# Nanobody designs against a bacterial endonuclease

Target, a bacterial endonuclease: MTWHLYILRCCDGSLYTGIARDLQRRLHEHNHGARGARYTRSRRPVCLAYSERFESHGEALRREHQVKRMRREQKLALIRNPGLG

Starting nanobody (both chains numbered sequentially): DVQLVESGGGLVQPGGSLRLSCAASGRTYLTPLMGWFRQAPGKAREFVVAIKRFGDSYDAVSLEGRFTISRDNAKNTVYLQINSLRPEDTAVYYCASGIVTTRSGVPTESDYDYWGQGTLVTVSS

Predicted starting complex, target first:
């Protein structure tokens, strides 16, 4: 069962981290309507900057926690060079 | 959904250059990775180069740096500059876009979700 960790870049340049099973639907929610996150609603439009695929919810949650603890520069490095860790 | 339309293919002489374009439309916020593949007659489709919306590009080592990708995010368009064209570069060139990247760098072909119809590049021998 596929889960995605993702990072969005918002209109003000800020970064938002989340997880979802249906990334396409979730990105639509972030950009339209009331079902997005409060943070991204005030910063639309948002675009997908980075994503990782996981086989389970637990793996995605663990990764989300790791990424949310990163400083902005660490997140930007991940967006630019994901393969180098 | 995302739609990808390639253009710029044609007949060129060896040593020449071409610039291919790929315009994305639709839900373009779903295109953090865009890239090019090619398929010569009778061969498997092979990776050429890719670029992230925010970040580095990646290319196939065997192409010796003759292929340069660039991206105009405001126009949702990527470009492929092909220099020093050789007869073995004859192929249909496909634009592709993907949602997911892995930690290992360049995704496999299966990681690309949307594909264009292709544009033919023919290098005369």
């Amino acid at each position: 069962m596929t889960w995605h960790l993702y990072i969005l870049r918002c209109c003000d340049g800020s970064l938002y981290t989340g997880i979802a099973r249906d990334l396409q639907r979730r990105l639509h929610e972030h950009n339209h309507g009331a079902r997005g996150a409060r943070y991204t609603r005030s910063r639309r439009p948002v675009c997908l900057a980075y994503s990782e695929r996981f086989e389970s919810h637990g793996e995605a949650l663990r990764r989300e926690h790791q990424v949310k603890r990163m400083r902005r520069e660490q997140k930007l490095a991940l967006i630019r060079n994901p393969g180098l860790g | 959904d995302v739609q990808l339309v390639e253009s710029g293919g044609g007949l060129v002489q060896p040593g020449g250059s071409l610039r291919l374009s790929c315009a994305a439309s639709g839900r373009t916020y779903l295109t953090p990775l865009m890239g090019w593949f090619r398929q010569a007659p009778g061969k498997a489709r092979e990776f050429v180069v890719a670029i992230k919306r925010f970040g580095d590009s990646y290319d196939a080592v065997s192409l010796e740096g003759r292929f340069t990708i660039s991206r105009d995010n405001a126009k949702n368009t990527v470009y492929l500059q092909i220099n020093s064209l050789r007869p073995e570069d004859t192929a249909v060139y496909y634009c592709a876009s993907g949602i997911v990247t892995t930690r290992s760098g360049v995704p496999t072909e299966s990681d690309y979700d949307y594909w264009g119809q292709g544009t033919l590049v023919t290098v005369s021998s």

All structures and binding outcomes here came from computation, and none was measured.

## Design 1: T102G+P107G

These two CDR3 swaps were predicted to improve binding and became the running best. Binder T102 had only grazed target S51 and P82, whereas G102 formed a backbone-to-backbone hydrogen bond with strand residue S51. Binder R103 also settled against target E52. Position 107 had no lasting contact before or after. Glycine's flexibility may have let the loop approach the strand, though neither swap was tested alone.

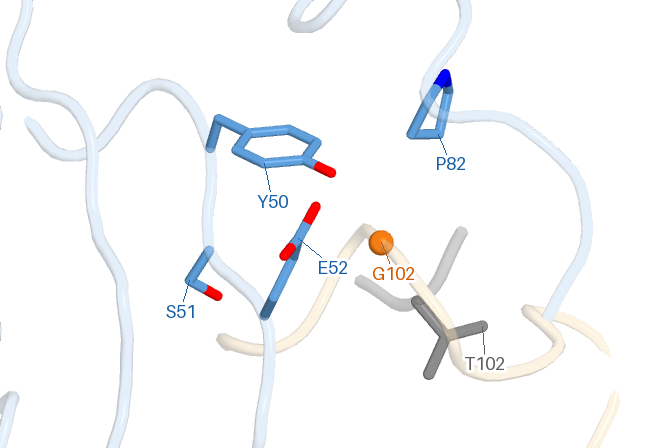
T102G near target Y50, S51, E52 and P82, with the old side chain gray, the new one orange and target residues blue. In every panel, a dashed line is a polar contact in that particular model; the text follows the consensus of the predictions, so the two can differ.

## Design 2: G55D

This CDR2 swap was predicted to impair binding severely. Binder G55 had lain just within reach of target R80, and with aspartate no reliable binding pose emerged. An acid beside arginine looks attractive, but the loop may have needed glycine's small size or backbone freedom.

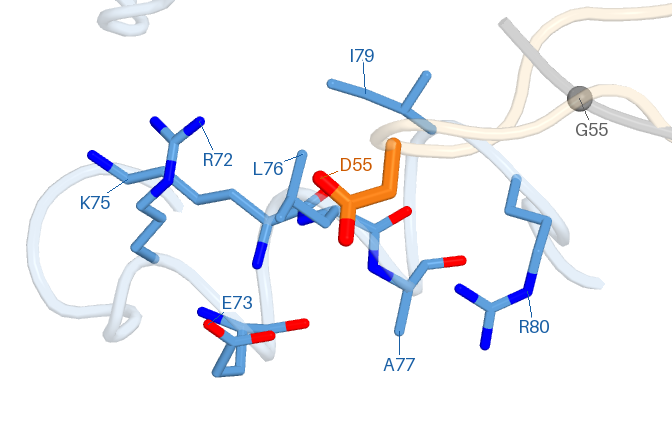
G55D laid onto the earlier design's pose, near target L76, I79 and R80.

## Design 3: F54L+R103V

The pair was predicted to impair binding. In CDR2, binder F54 had rested on target R9, C47 and A49, while R103 in CDR3 had met target E52 and F54. The variant could not be placed with confidence. Losing either the flat ring or the positive charge beside E52 could have contributed.

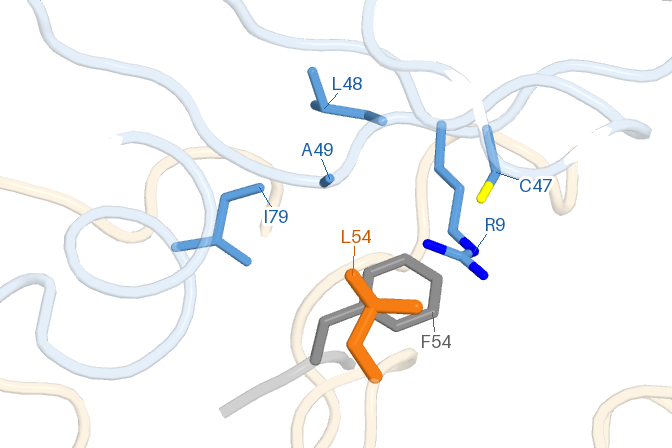
F54L near target R9, C47, A49 and I79.

## Design 4: I99L+R103N

Predicted binding improved, making this the running best. In CDR3, L99 kept isoleucine's contacts with target L23 and L48 and its backbone hydrogen bond to S51. Binder N103 stayed against target E52, traded target F54 for R53, and hydrogen-bonded to that arginine's backbone. The short amide may have suited the strand, but its share of the gain was not isolated.

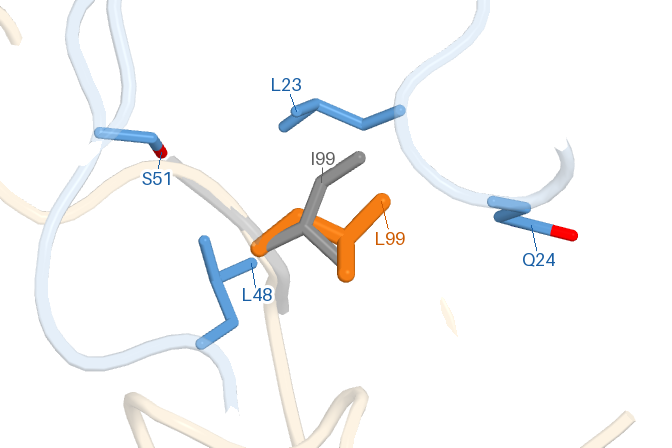
I99L near target L23, Q24, L48 and S51.

## Design 5: L30I+N103A+Y114D

Together these were predicted to impair binding. In CDR1, I30 touched target Q24 and L27 just as leucine had. Binder A103 lost asparagine's hold on target E52 and R53, and D114, at the end of CDR3, lost tyrosine's hydrogen bond to target Q24. Gains by binder Y29 and P32 apparently did not compensate, and no one swap could be blamed.

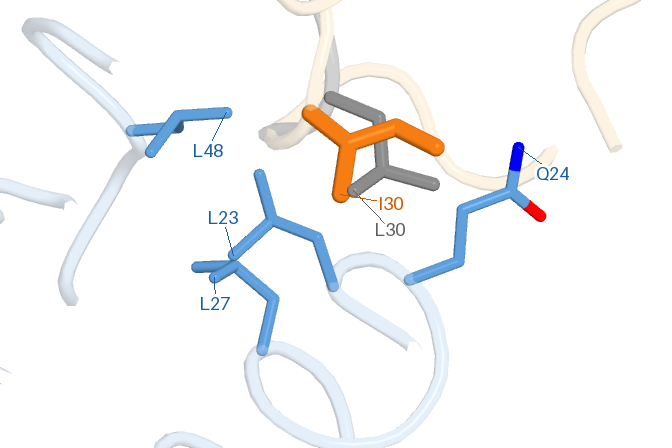
L30I near target L23, Q24, L27 and L48.

## Design 6: L30P+K52Y

These swaps were predicted to impair binding greatly, and no dependable pose was found. Binder L30 had leaned on target Q24 and L27, while K52 in CDR2 had touched target P82 and hydrogen-bonded to the R80 backbone. Proline could have distorted CDR1, or tyrosine could have crowded P82.

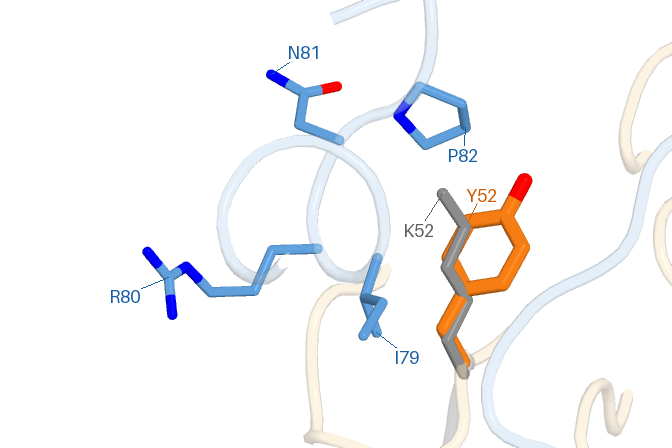
K52Y laid onto the earlier design's pose, near target I79, R80, N81 and P82.

## Design 7: T101N

Asparagine at this CDR3 position was predicted to impair binding. Binder T101 had bonded to the target S51 backbone through both its backbone and its side chain, whereas N101 merely brushed S51, E52 and R53. Binder V100 picked up a backbone bond to S51, but L99 lost one. Threonine's branched shape, which favors extended backbones, probably helped align the loop with the strand.

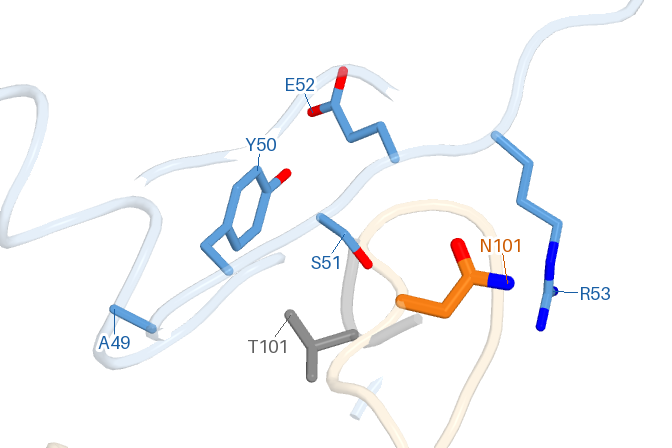
T101N near target Y50, S51, E52 and R53.

## Design 8: L99K+Y114D

The model predicted that this pair would sharply impair binding, and it found no convincing pose. Binder L99 had sat against target L23 and L48, and Y114 had bonded to target Q24. Placing a charged lysine between two leucines is a plausible cause, although D114 may have added to the loss.

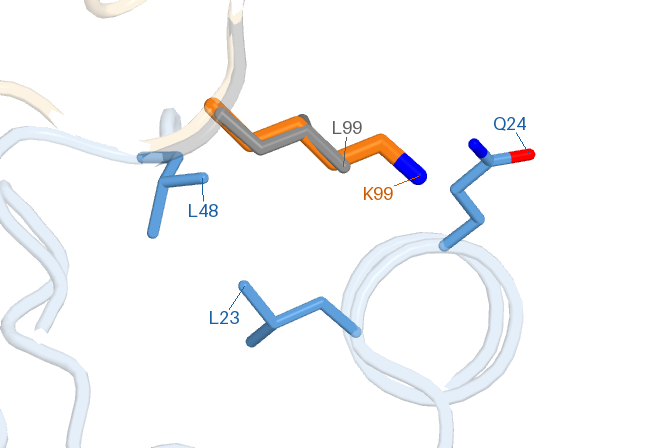
L99K laid onto the earlier design's pose, near target L23, Q24 and L48.

## Design 9: Y29L+K52R

Here too the swaps were predicted to impair binding heavily, leaving the pose uncertain. In CDR1, binder Y29 had spread across target L27, H28, N31 and C47, with a backbone bond to L48. Leucine offers less surface for such a patch, and arginine is bulkier than the lysine beside target R80 and P82. Either could have mattered.

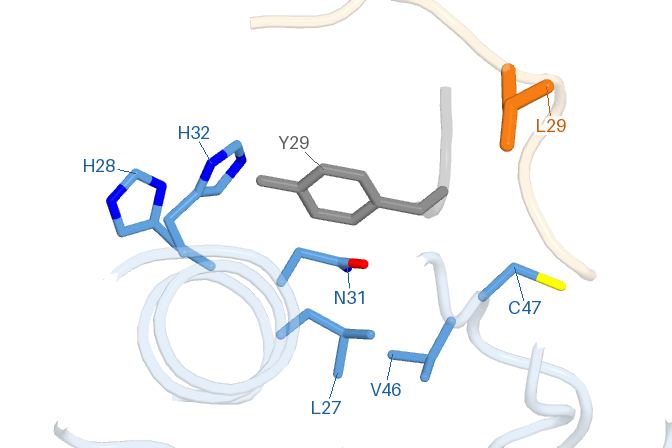
Y29L laid onto the earlier design's pose, near target L27, H28, N31 and C47.

## Design 10: K52V+R53L+D56N

This CDR2 trio was predicted to improve binding and took over as the running best. Binder V52 kept the contact with target P82 but gave up the bond to R80, and L53 only skimmed target C47 and L48, which arginine had engaged. Binder N56, unlike the marginal aspartate, bonded to the target R80 backbone through both backbone and side chain.

Elsewhere, binder framework residue F47 reached target L84, and binder Y29 traded target C47 and L48 for hydrogen bonds to H28 and H32. Closer engagement of the target's C-terminal region may explain the gain, which belonged to the three swaps jointly.

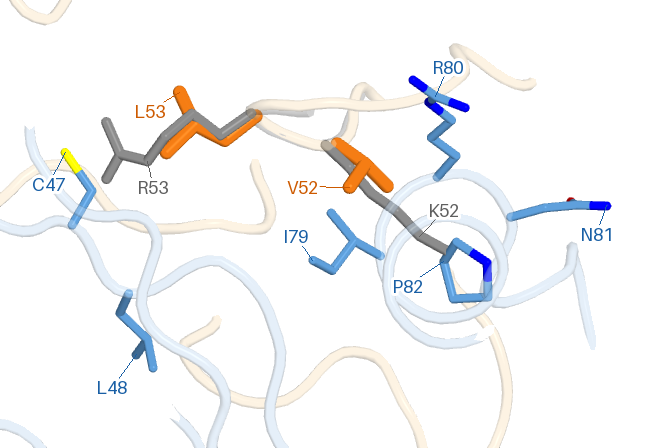
K52V+R53L near target C47, L48, R80 and P82.

## Design 11: Y29W

Tryptophan was predicted to impair binding. It kept contact with target L27 and H32 and reached C47 and the L48 backbone, but lacked tyrosine's hydrogen bonds to H28 and H32. Farther away, binder F47, Y58 and L99 lost target L84, G83 and L23, respectively. The larger ring seems to have shifted the whole binder.

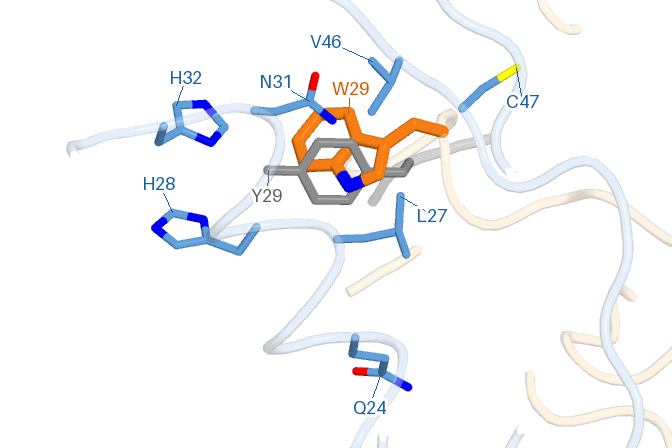
Y29W near target L27, H28, H32 and C47.

## Design 12: Y114V

Valine was predicted to improve binding, giving a new running best. It made no lasting target contact, so tyrosine's hydrogen bond to target Q24 proved dispensable. Binder Y29 moved from target H28 and N31 to touch and bond with Q24. The smaller side chain may have made room for that move. This also suggests that losing the Q24 bond was not enough to explain the Y114D designs.

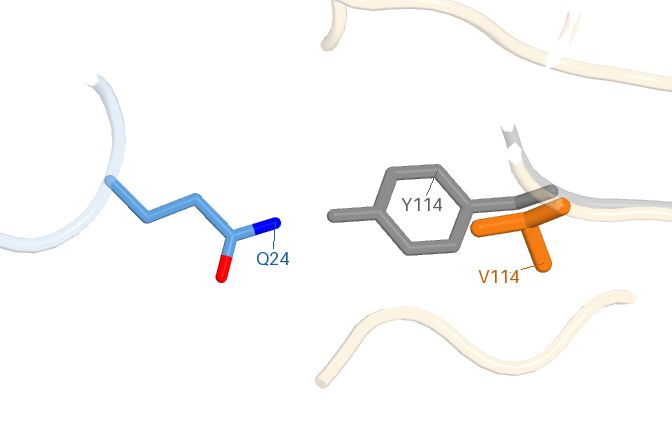
Y114V near target Q24.

## Design 13: F54Y

Adding a hydroxyl to this CDR2 ring was predicted to impair binding. Binder Y54 met the same target residues, R9, C47 and A49, so the contacts did not explain the loss. One possibility is that the hydroxyl was partly buried without a partner.

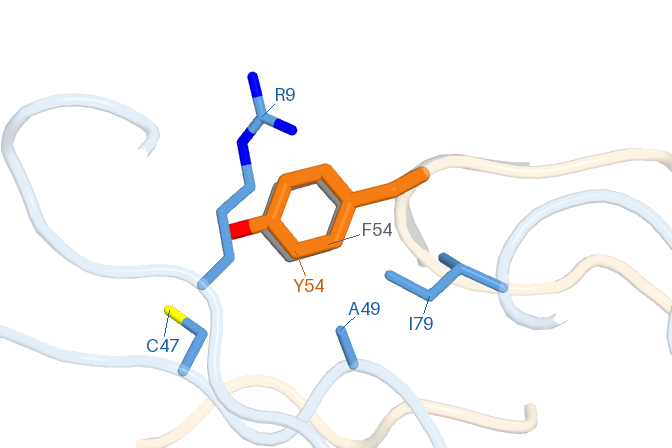
F54Y near target R9, C47, A49 and I79.

## Design 14: D111R

This CDR3 charge reversal was predicted to improve binding and became the running best. Binder D111 had barely reached target R53, and R111 had no persistent contact. Binder N103 let go of target R53, while S104 bonded to the target P82 backbone and settled against G83. The benefit was probably indirect, through CDR3 shifting toward the target's C-terminal tail.

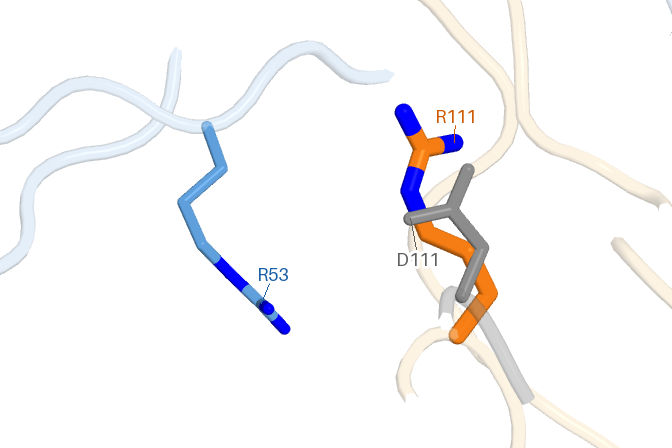
D111R near target R53.

## Design 15: V100I+S104A

These CDR3 swaps were predicted to impair binding. Binder I100 added target H4 to valine's contacts with E52 and R53. However, A104 lost serine's hold on target P82 and G83, and binder G105 lost its backbone bond to G83. The missing serine hydroxyl is a likely, though unisolated, cause.

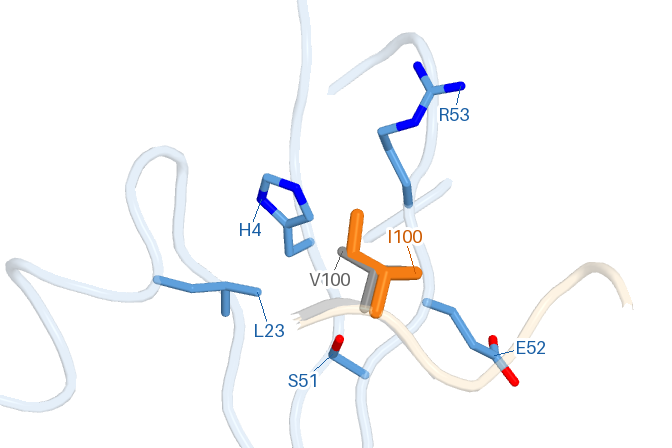
V100I near target H4, E52 and R53.

## Design 16: G105N

This single swap was predicted to impair binding drastically. In CDR3, G105 had paired its backbone with target G83 and L84, whereas N105 only grazed G85. Binder F47 also lost target L84, and Y58 lost its bonds to target N81 and G83. Glycine probably allowed a close fit to the tail that asparagine disrupted.

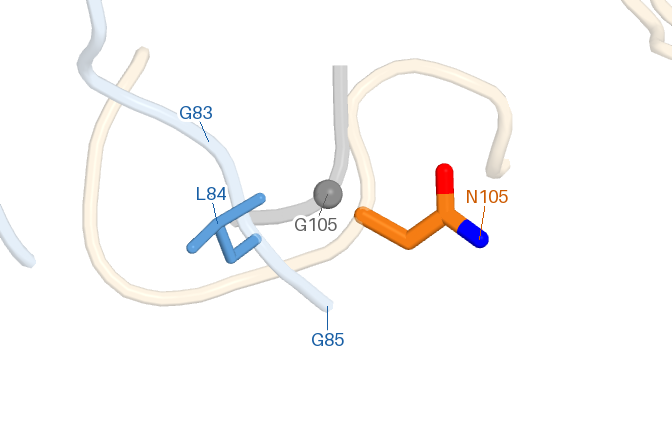
G105N near target G83, L84 and G85.

## Design 17: F54Y+G107R

The combination was predicted to impair binding. Binder Y54 kept the ring's contacts and added target I79, but R107 lost glycine's backbone bond to target L84. Binder F47 lost L84 as well, despite new hydrogen bonds elsewhere in CDR3. Since F54Y had already been unfavorable alone, arginine's own effect remained unclear.

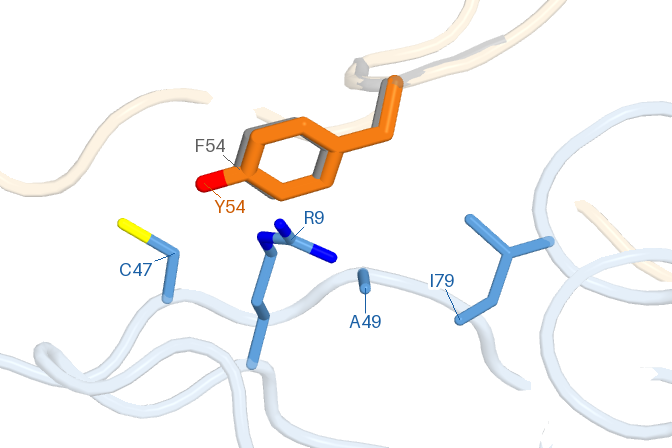
F54Y near target R9, C47, A49 and I79.

## Design 18: V52F+N56Q+V106F

All three swaps enlarged side chains, and together they were predicted to impair binding markedly. Binder F52 still touched target P82, but Q56 lost asparagine's bonds to target R80 and N81. In CDR3, F106 met target G83 in place of valine's contact and backbone bond with L84. Added bulk may have pried the tail away, though the swaps were not separated.

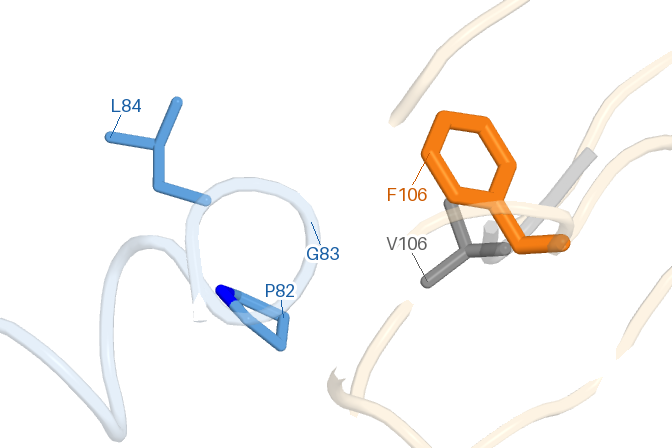
V106F near target P82, G83 and L84.

## The overall best design

Design 14 was the best overall, with a confidently modelled interface and far better predicted binding than the start. It carried K52V+R53L+D56N+I99L+T102G+R103N+P107G+D111R+Y114V.

Final sequence: DVQLVESGGGLVQPGGSLRLSCAASGRTYLTPLMGWFRQAPGKAREFVVAIVLFGNSYDAVSLEGRFTISRDNAKNTVYLQINSLRPEDTAVYYCASGLVTGNSGVGTESRYDVWGQGTLVTVSS

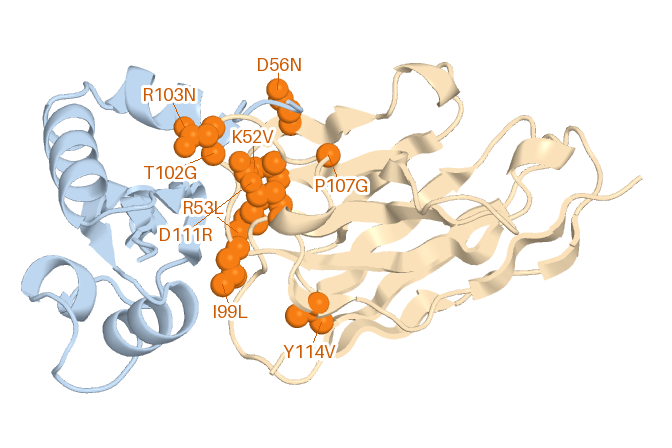
The whole final complex, with the target pale blue, the binder pale orange and side chains that differ from the start as orange spheres.

## What this target wants from a binder

The predictions favor a CDR3 that makes backbone hydrogen bonds along two stretches of the target. At the strand around target S51, they favor threonine at binder 101 and glycine at 102, with a nonpolar L99 against target L23 and L48, and V100 and N103 beside target E52. Along the target's P82 to L84 tail, they favor the compact binder run S104, G105, V106 and G107, with the clearest evidence for G105.

Binder V52, N56, Y58 and framework F47 supported that grip across target R80 to L84. The predictions also prefer phenylalanine at binder 54, over target R9, C47 and A49, and tyrosine at 29, against target Q24 and L27. Valine at 114 and arginine at 111 were favored without lasting contacts of their own.

The predictions argue against G55D, G105N, T101N, F54Y and Y29W, each unfavorable alone. Less certainly, because the swaps came in combinations, they discourage charge at binder 99, bulk at 52 or 106, and loss of the hydroxyl at 104.